# Fitting a minibinder to a DUF2059 domain-containing protein

The target, a DUF2059 domain-containing protein from Acidobacteriota: MKNILITATLCLALCAAGLAQQNSTNATNPADAPATAEDVQKYLDAMHSHDMMKQMTEAMLQPMHKMLHEEYLKDKDKLPPDFEARMNKMMDETMQDMPWDNIMQAMVPVYQKHFTKGDIDALTAFYSSPTGQKVLREMPAVMADAMSTMMPMIREHVEKMTQHMQKEVEAMLKDTAKEPGKTPPAPRN

The starting 91-residue minibinder: SEEADERDDSPGGRERRRERHKERRAVFFTRLIGFNEQLQDYFPEFAAKNAPLSPNPLFAAGLVALTRALTAAAKENEARFRVKLAEVEAE

Structure prediction before any mutation:
Amino acid sequence: MKNILITATLCLALCAAGLAQQNSTNATNPADAPATAEDVQKYLDAMHSHDMMKQMTEAMLQPMHKMLHEEYLKDKDKLPPDFEARMNKMMDETMQDMPWDNIMQAMVPVYQKHFTKGDIDALTAFYSSPTGQKVLREMPAVMADAMSTMMPMIREHVEKMTQHMQKEVEAMLKDTAKEPGKTPPAPRN
Amino acid sequence: SEEADERDDSPGGRERRRERHKERRAVFFTRLIGFNEQLQDYFPEFAAKNAPLSPNPLFAAGLVALTRALTAAAKENEARFRVKLAEVEAE
Repeated sequence: MKNILITATLCLALCAAGLAQQNSTNATNPADAPATAEDVQKYLDAMHSHDMMKQMTEAMLQPMHKMLHEEYLKDKDKLPPDFEARMNKMMDETMQDMPWDNIMQAMVPVYQKHFTKGDIDALTAFYSSPTGQKVLREMPAVMADAMSTMMPMIREHVEKMTQHMQKEVEAMLKDTAKEPGKTPPAPRN
Repeated sequence: SEEADERDDSPGGRERRRERHKERRAVFFTRLIGFNEQLQDYFPEFAAKNAPLSPNPLFAAGLVALTRALTAAAKENEARFRVKLAEVEAE
């Protein structure tokens, strides 16, 4: 009994020292650990990815309805009276029934493969912030303004290059009109 | 008239009805072909306009993937409807 009690006490002390040593020497930096599925889900929620895809698919439908209407009008007297309504219903259901929740869940392991917990936590913190949310809202407008600002300058340069290329093509065509040998005159009627 | 042709049971009336019904089926597939041709230009243009420079890479990737799938579907539909139109025209 004494030897068993000494042995049990020594095992408990070694286990406590091992736990303390594990906490101080075996601690993994949490930022370098793989991101958990929960970590990635918080990031996806901050990005509003599901809502953005849903809104975008709804935005696609408006021009599709217009294009179908214009096709219908070309021959409406020869088409079934419910042609447009049935086509629109099918298109609407296809776009609205997209399984974006399941698709976004399938992206969780993709993020876990490429990012650590520290990476995902930093991205989540930024995009959850007021500034991060502003970036998500304003970037489409920034892109539109950037394109409007850049496009005239780029178009002017490309037009100058196009004019130069046209001159070179014209010069080459003149050279192809020079005969390497005689061509008989065209017959006269 | 069309109503008079629908009631004409002579060989000429039956032939005019067959030709009118054939024309309507041909028009049906012609309009579907035209719509799917427009969609094949529309979906890539939609992606080009809306996917670039998004700070949300899943939105950009999802939109490109969706528009590529819709473009492929529109191409397949056009091909299917062209086969149907050829069958109608061969009747």

The target site is mostly helical and rich in methionine, whose flexible, nonpolar side chain can mould around a partner. At one edge lies a charged patch formed by Glu71, Lys74, Asp75 and Lys78. The binder covers this surface with its second and third helices and the loop between them.

All structures and binding effects here are computed, and however plausible, none is measured. Each trial is compared with the parent, the best design so far.

## Around the binder's loop, and beyond the interface

Trial 1. Binder Asn50, in helix 2, rests against target Met56. What does N50D do?

Result: The edit is predicted to be strongly deleterious, and the parent stays. No reliable binding arrangement emerges. Aspartate is about the size of asparagine, so the likely problem is a negative charge beside a nonpolar methionine.

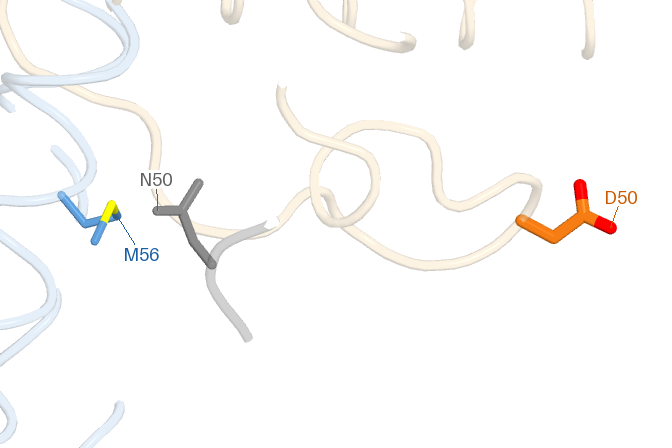
N50D laid onto the parent's pose near target Met56, with the old side chain gray, the new one orange and target residues blue. The close-ups each come from a single predicted structure, whose polar contacts are dashed; the text follows the consensus of the predictions, so the two can differ.

Trial 2. Binder Phe59, in helix 3, lies against target Met52, Met53 and Met56. How does F59S fare?

Result: Serine is predicted to be very harmful and is not kept. The variant cannot be placed on the target with confidence. A small polar group probably leaves these methionines poorly covered.

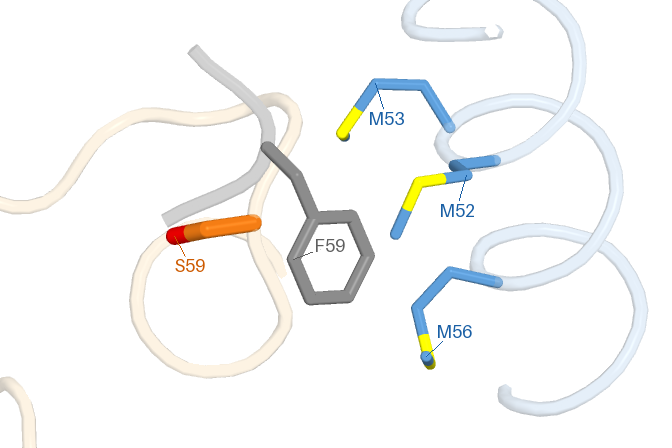
F59S laid onto the parent's pose, with target Met52, Met53 and Met56.

Trial 3. In the binder's loop, Asn56 touches target Met47 and Met52, and hydrogen-bonds to Ser49 and the Met47 backbone. What follows from N56W?

Result: This change is predicted to be highly deleterious and is dropped. Its bound position is uncertain. Tryptophan is probably too bulky here and unable to reproduce the small amide's hydrogen bonds.

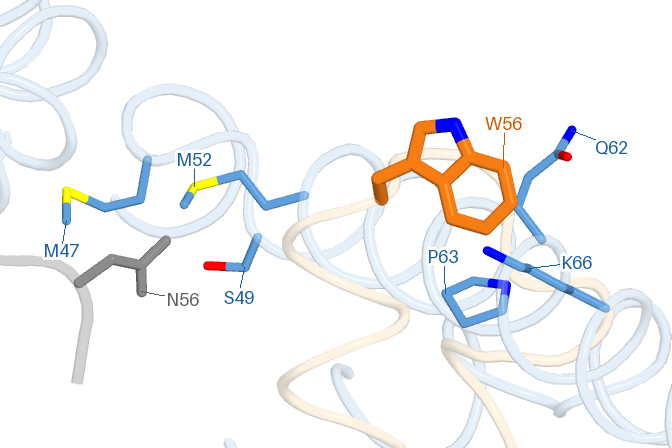
N56W overlaid on the parent's pose, with target residues including Met47, Ser49 and Met52.

Trial 4. Binder Pro57, at the start of helix 3, only grazes target Tyr43, Met47 and Tyr111. What is the effect of P57A?

Result: Alanine is predicted to be severely harmful, so proline stays. The variant has no dependable pose, and such faint contacts do not explain the loss. Proline's rigid ring may set the backbone turn that positions its neighbours.

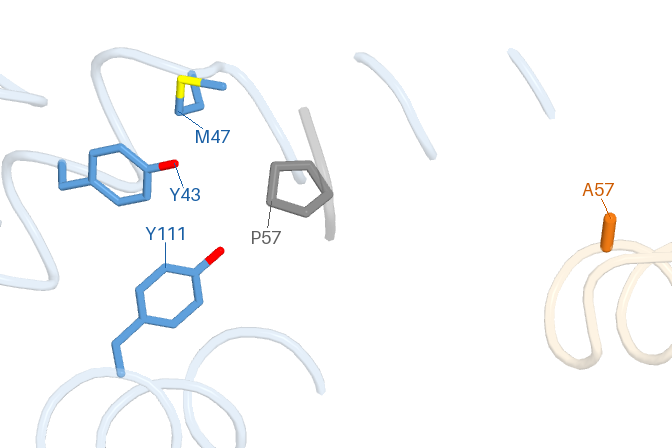
P57A overlaid on the parent's pose beside target Tyr43, Met47 and Tyr111.

Trial 5. Binder Glu2, in helix 1, makes no lasting contact with the target. What happens with E2D?

Result: The edit is predicted to be neutral and is not carried forward. Aspartate keeps the charge and also stays off the interface, which probably explains the indifference.

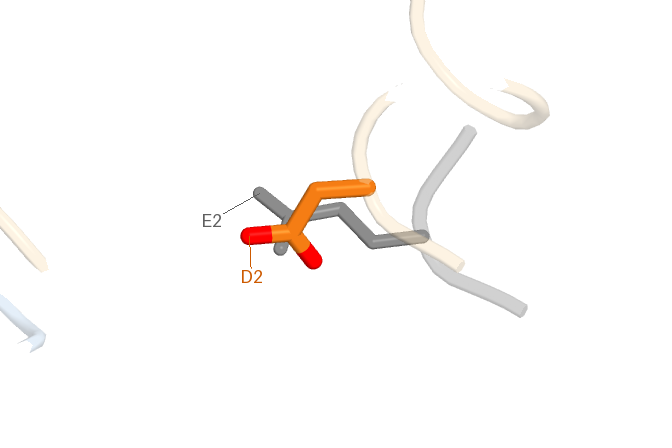
E2D, with no target residue near enough to draw.

Trial 6. Binder Asn56 hydrogen-bonds to target Ser49 and the Met47 backbone, next to Met52. How does N56Y compare with the parent?

Result: Tyrosine is predicted to be strongly deleterious, and asparagine remains. Again no trustworthy complex is found. Both aromatic replacements suggest that this spot needs a compact side chain with the right hydrogen-bonding geometry.

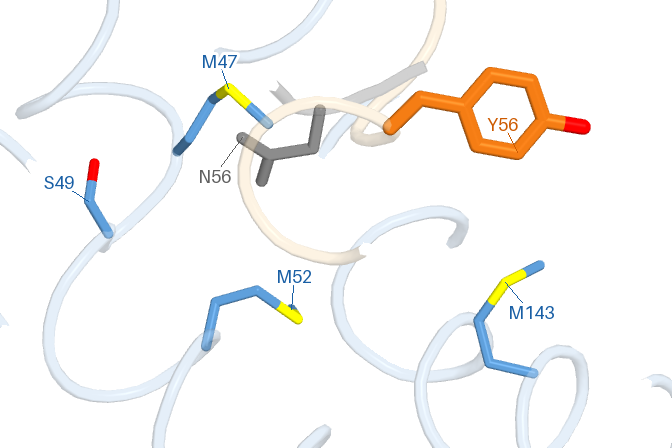
N56Y with target Met47, Ser49, Met52 and Met143.

## The charged edge

Trial 7. Binder Val27, in helix 2, contacts target Asp75, Lys78 and Leu79. What does V27A bring?

Result: The edit is predicted to be strongly beneficial, and this variant becomes the parent. Ala27 still meets target Asp75 and Lys78 but no longer Leu79, while binder Phe46 gains contact with target Ala59. Alanine favors a helix more than branched valine does, and its smaller size may let helix 2 settle better against the target.

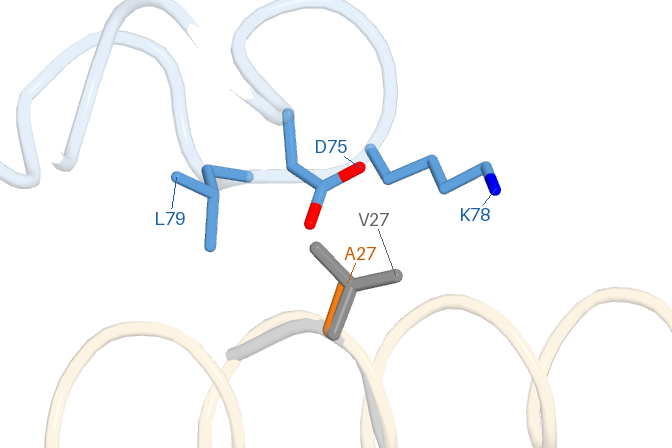
V27A with target Asp75, Lys78 and Leu79.

## Helix 3 and the adjoining loop

Trial 8. Binder Phe59 covers target Met52, Met53 and Met56. What comes of F59V?

Result: Valine is predicted to be helpful and joins Ala27 in the parent. It keeps contact with target Met52 and Met53 but gives up Met56. Taken with the serine trial, this suggests that the position needs nonpolar character, and that a compact group fits more easily than a ring.

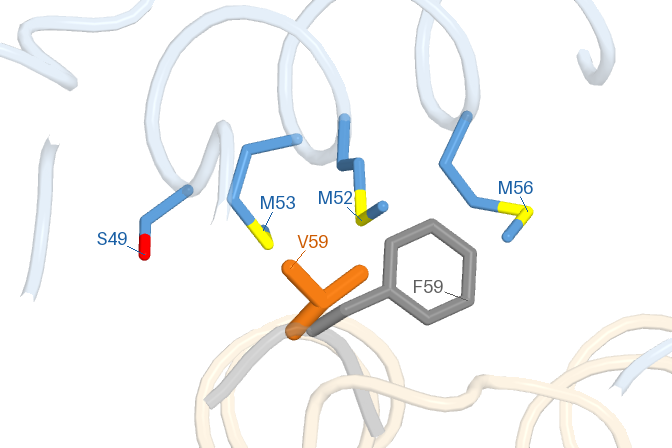
F59V with target Ser49, Met52, Met53 and Met56.

Trial 9. In the parent's loop, Pro55 nestles against target Leu136, Met139 and Pro140. How does P55R fare?

Result: Arginine is predicted to be very harmful and is discarded. Of those partners it keeps only Met139. Added packing of binder Gln38 with target Glu71, and of binder Leu58 with target Leu44, does not compensate. A flexible, charged chain probably suits this nonpolar patch less than a compact ring.

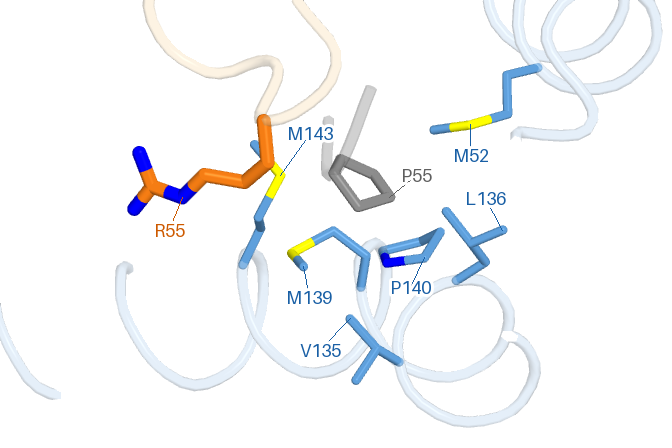
P55R with target residues including Leu136, Met139 and Pro140.

Trial 10. Binder Gly62, in helix 3, hardly reaches target Met53 and Trp100. What does G62M do?

Result: The change is predicted to be neutral, so glycine stays. Met62 presses against target Met53, Trp100 and Met104, and binder Val59 picks up target Ser49, but binder Leu58 loses target Met104. The new side chain may partly displace a neighbour, so extra contact need not mean a net gain.

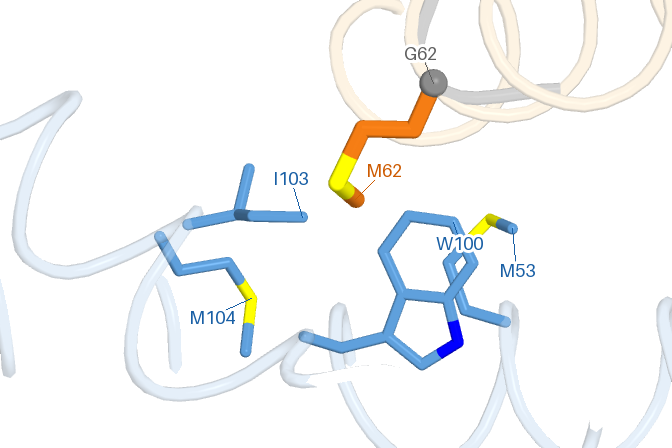
G62M with target Met53, Trp100, Ile103 and Met104.

## The nonpolar faces of helices 2 and 3

Trial 11. Binder Phe35, in helix 2, sits among target Met67, Leu68, Met87 and Met91. What follows from F35L?

Result: Leucine is predicted to be harmless, but brings no gain and is not adopted. It retains target Met67 and Leu68 while losing Met87 and Met91. The remaining nonpolar contact appears to suffice.

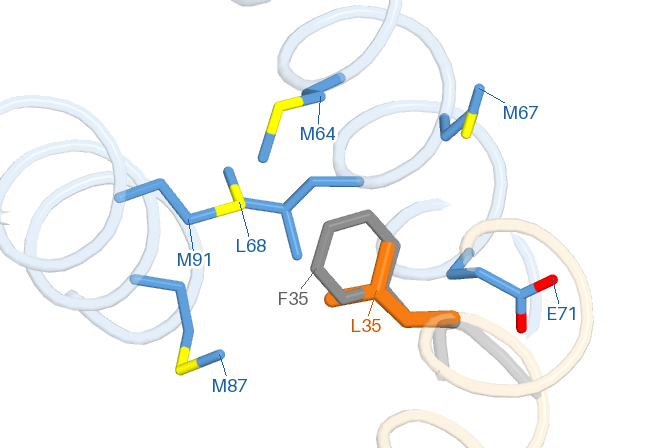
F35L with target residues including Met67, Leu68, Met87 and Met91.

Trial 12. One turn along, binder Leu39 leans on target Met64. What is the effect of L39D?

Result: The substitution is predicted to be highly deleterious, and the parent stands. No convincing bound structure results. Burying a carboxylate against methionine would strip away its water without supplying a charged partner, a likely cause.

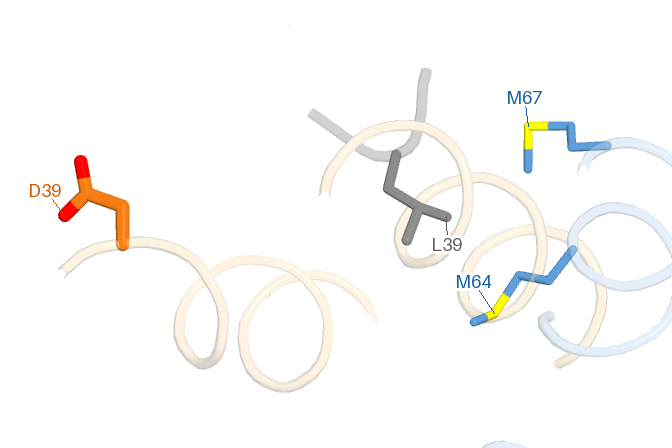
L39D laid onto the parent's pose, with target Met64 and Met67.

Trial 13. Binder Leu70, in helix 3, touches target Met95. What happens with L70V?

Result: This edit is predicted to be neutral, and leucine is retained. Valine only brushes target Met95, while binder Leu66 gains contact with target Met60. The two shifts may offset each other.

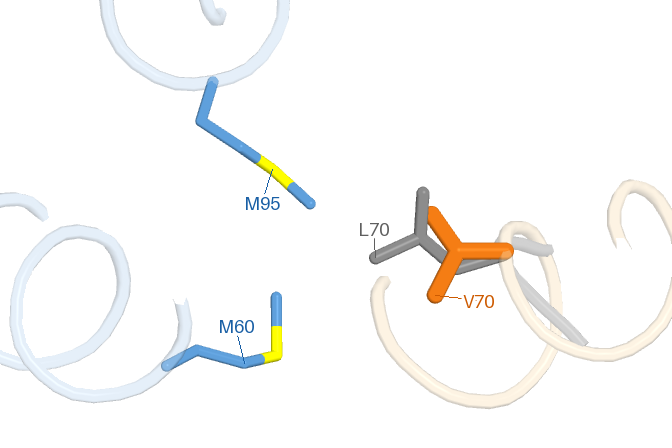
L70V with target Met60 and Met95.

## The flanks of the interface

Trial 14. Binder Pro55 lies against target Leu136, Met139 and Pro140. What does P55D bring?

Result: Aspartate is predicted to be harmful, so proline stays. Asp55 hydrogen-bonds to target Tyr127 and keeps Met139, but loses Leu136 and Pro140. Binder Phe46 and Leu63 also lose target Met56. As with arginine, giving up a rigid, nonpolar ring probably costs both local fit and loop shape.

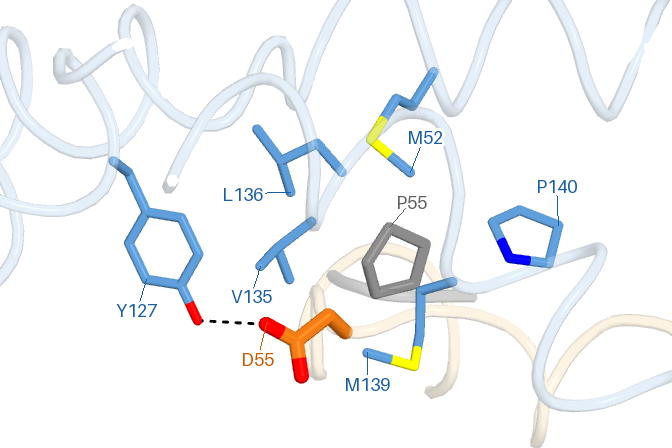
P55D with target residues including Tyr127, Leu136, Met139 and Pro140.

Trial 15. Binder Arg24, in helix 2, runs alongside target Lys78. How does R24D fare?

Result: The charge reversal is predicted to be neutral and is not carried forward. Asp24 still touches target Lys78 but forms no salt bridge. Water may screen the charges at this edge.

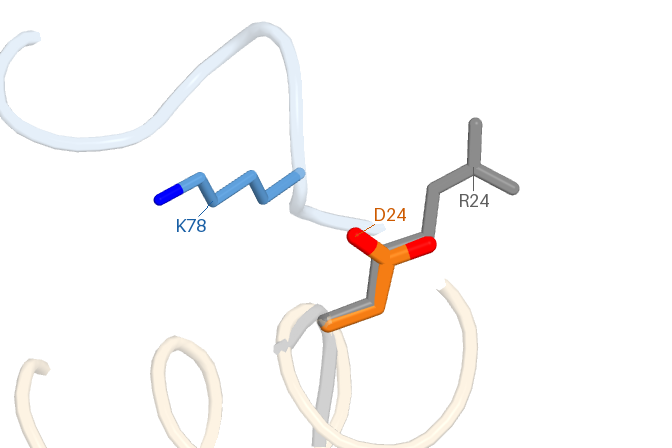
R24D with target Lys78.

## The whole interface

The best design is V27A/F59V, a combination predicted to be strongly beneficial relative to the start.

Its sequence: SEEADERDDSPGGRERRRERHKERRAAFFTRLIGFNEQLQDYFPEFAAKNAPLSPNPLVAAGLVALTRALTAAAKENEARFRVKLAEVEAE

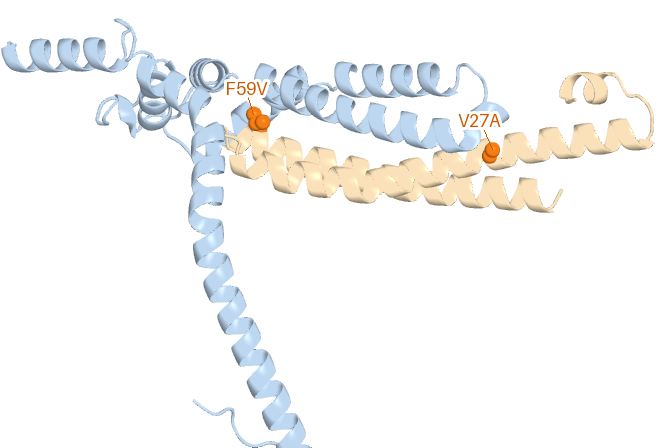
The final complex, with the target pale blue, the binder pale orange and the side chains that differ from the start as orange spheres.

The predictions favor a nonpolar binder face over the target's methionines. In the modelled complex, it includes Phe28, Leu32, Phe35, Leu39, Tyr42, Phe43 and Phe46 in helix 2, and Leu58, Val59, Leu63, Leu66 and Leu70 in helix 3. At the edge, binder Glu23 forms a salt bridge with target Lys78, and binder Arg31 with target Glu71 and Asp75, though no trial tests these pairs.

Fit appears to matter more than bulk. The predictions prefer small alanine at binder position 27 and compact, nonpolar valine at 59, and tolerate smaller nonpolar residues at 35 and 70. Around the loop they favor rigid Pro55 and Pro57 on either side of hydrogen-bonding Asn56. They argue against aspartate at 39 or 50, either charge at 55, large aromatic rings at 56, alanine at 57 and serine at 59.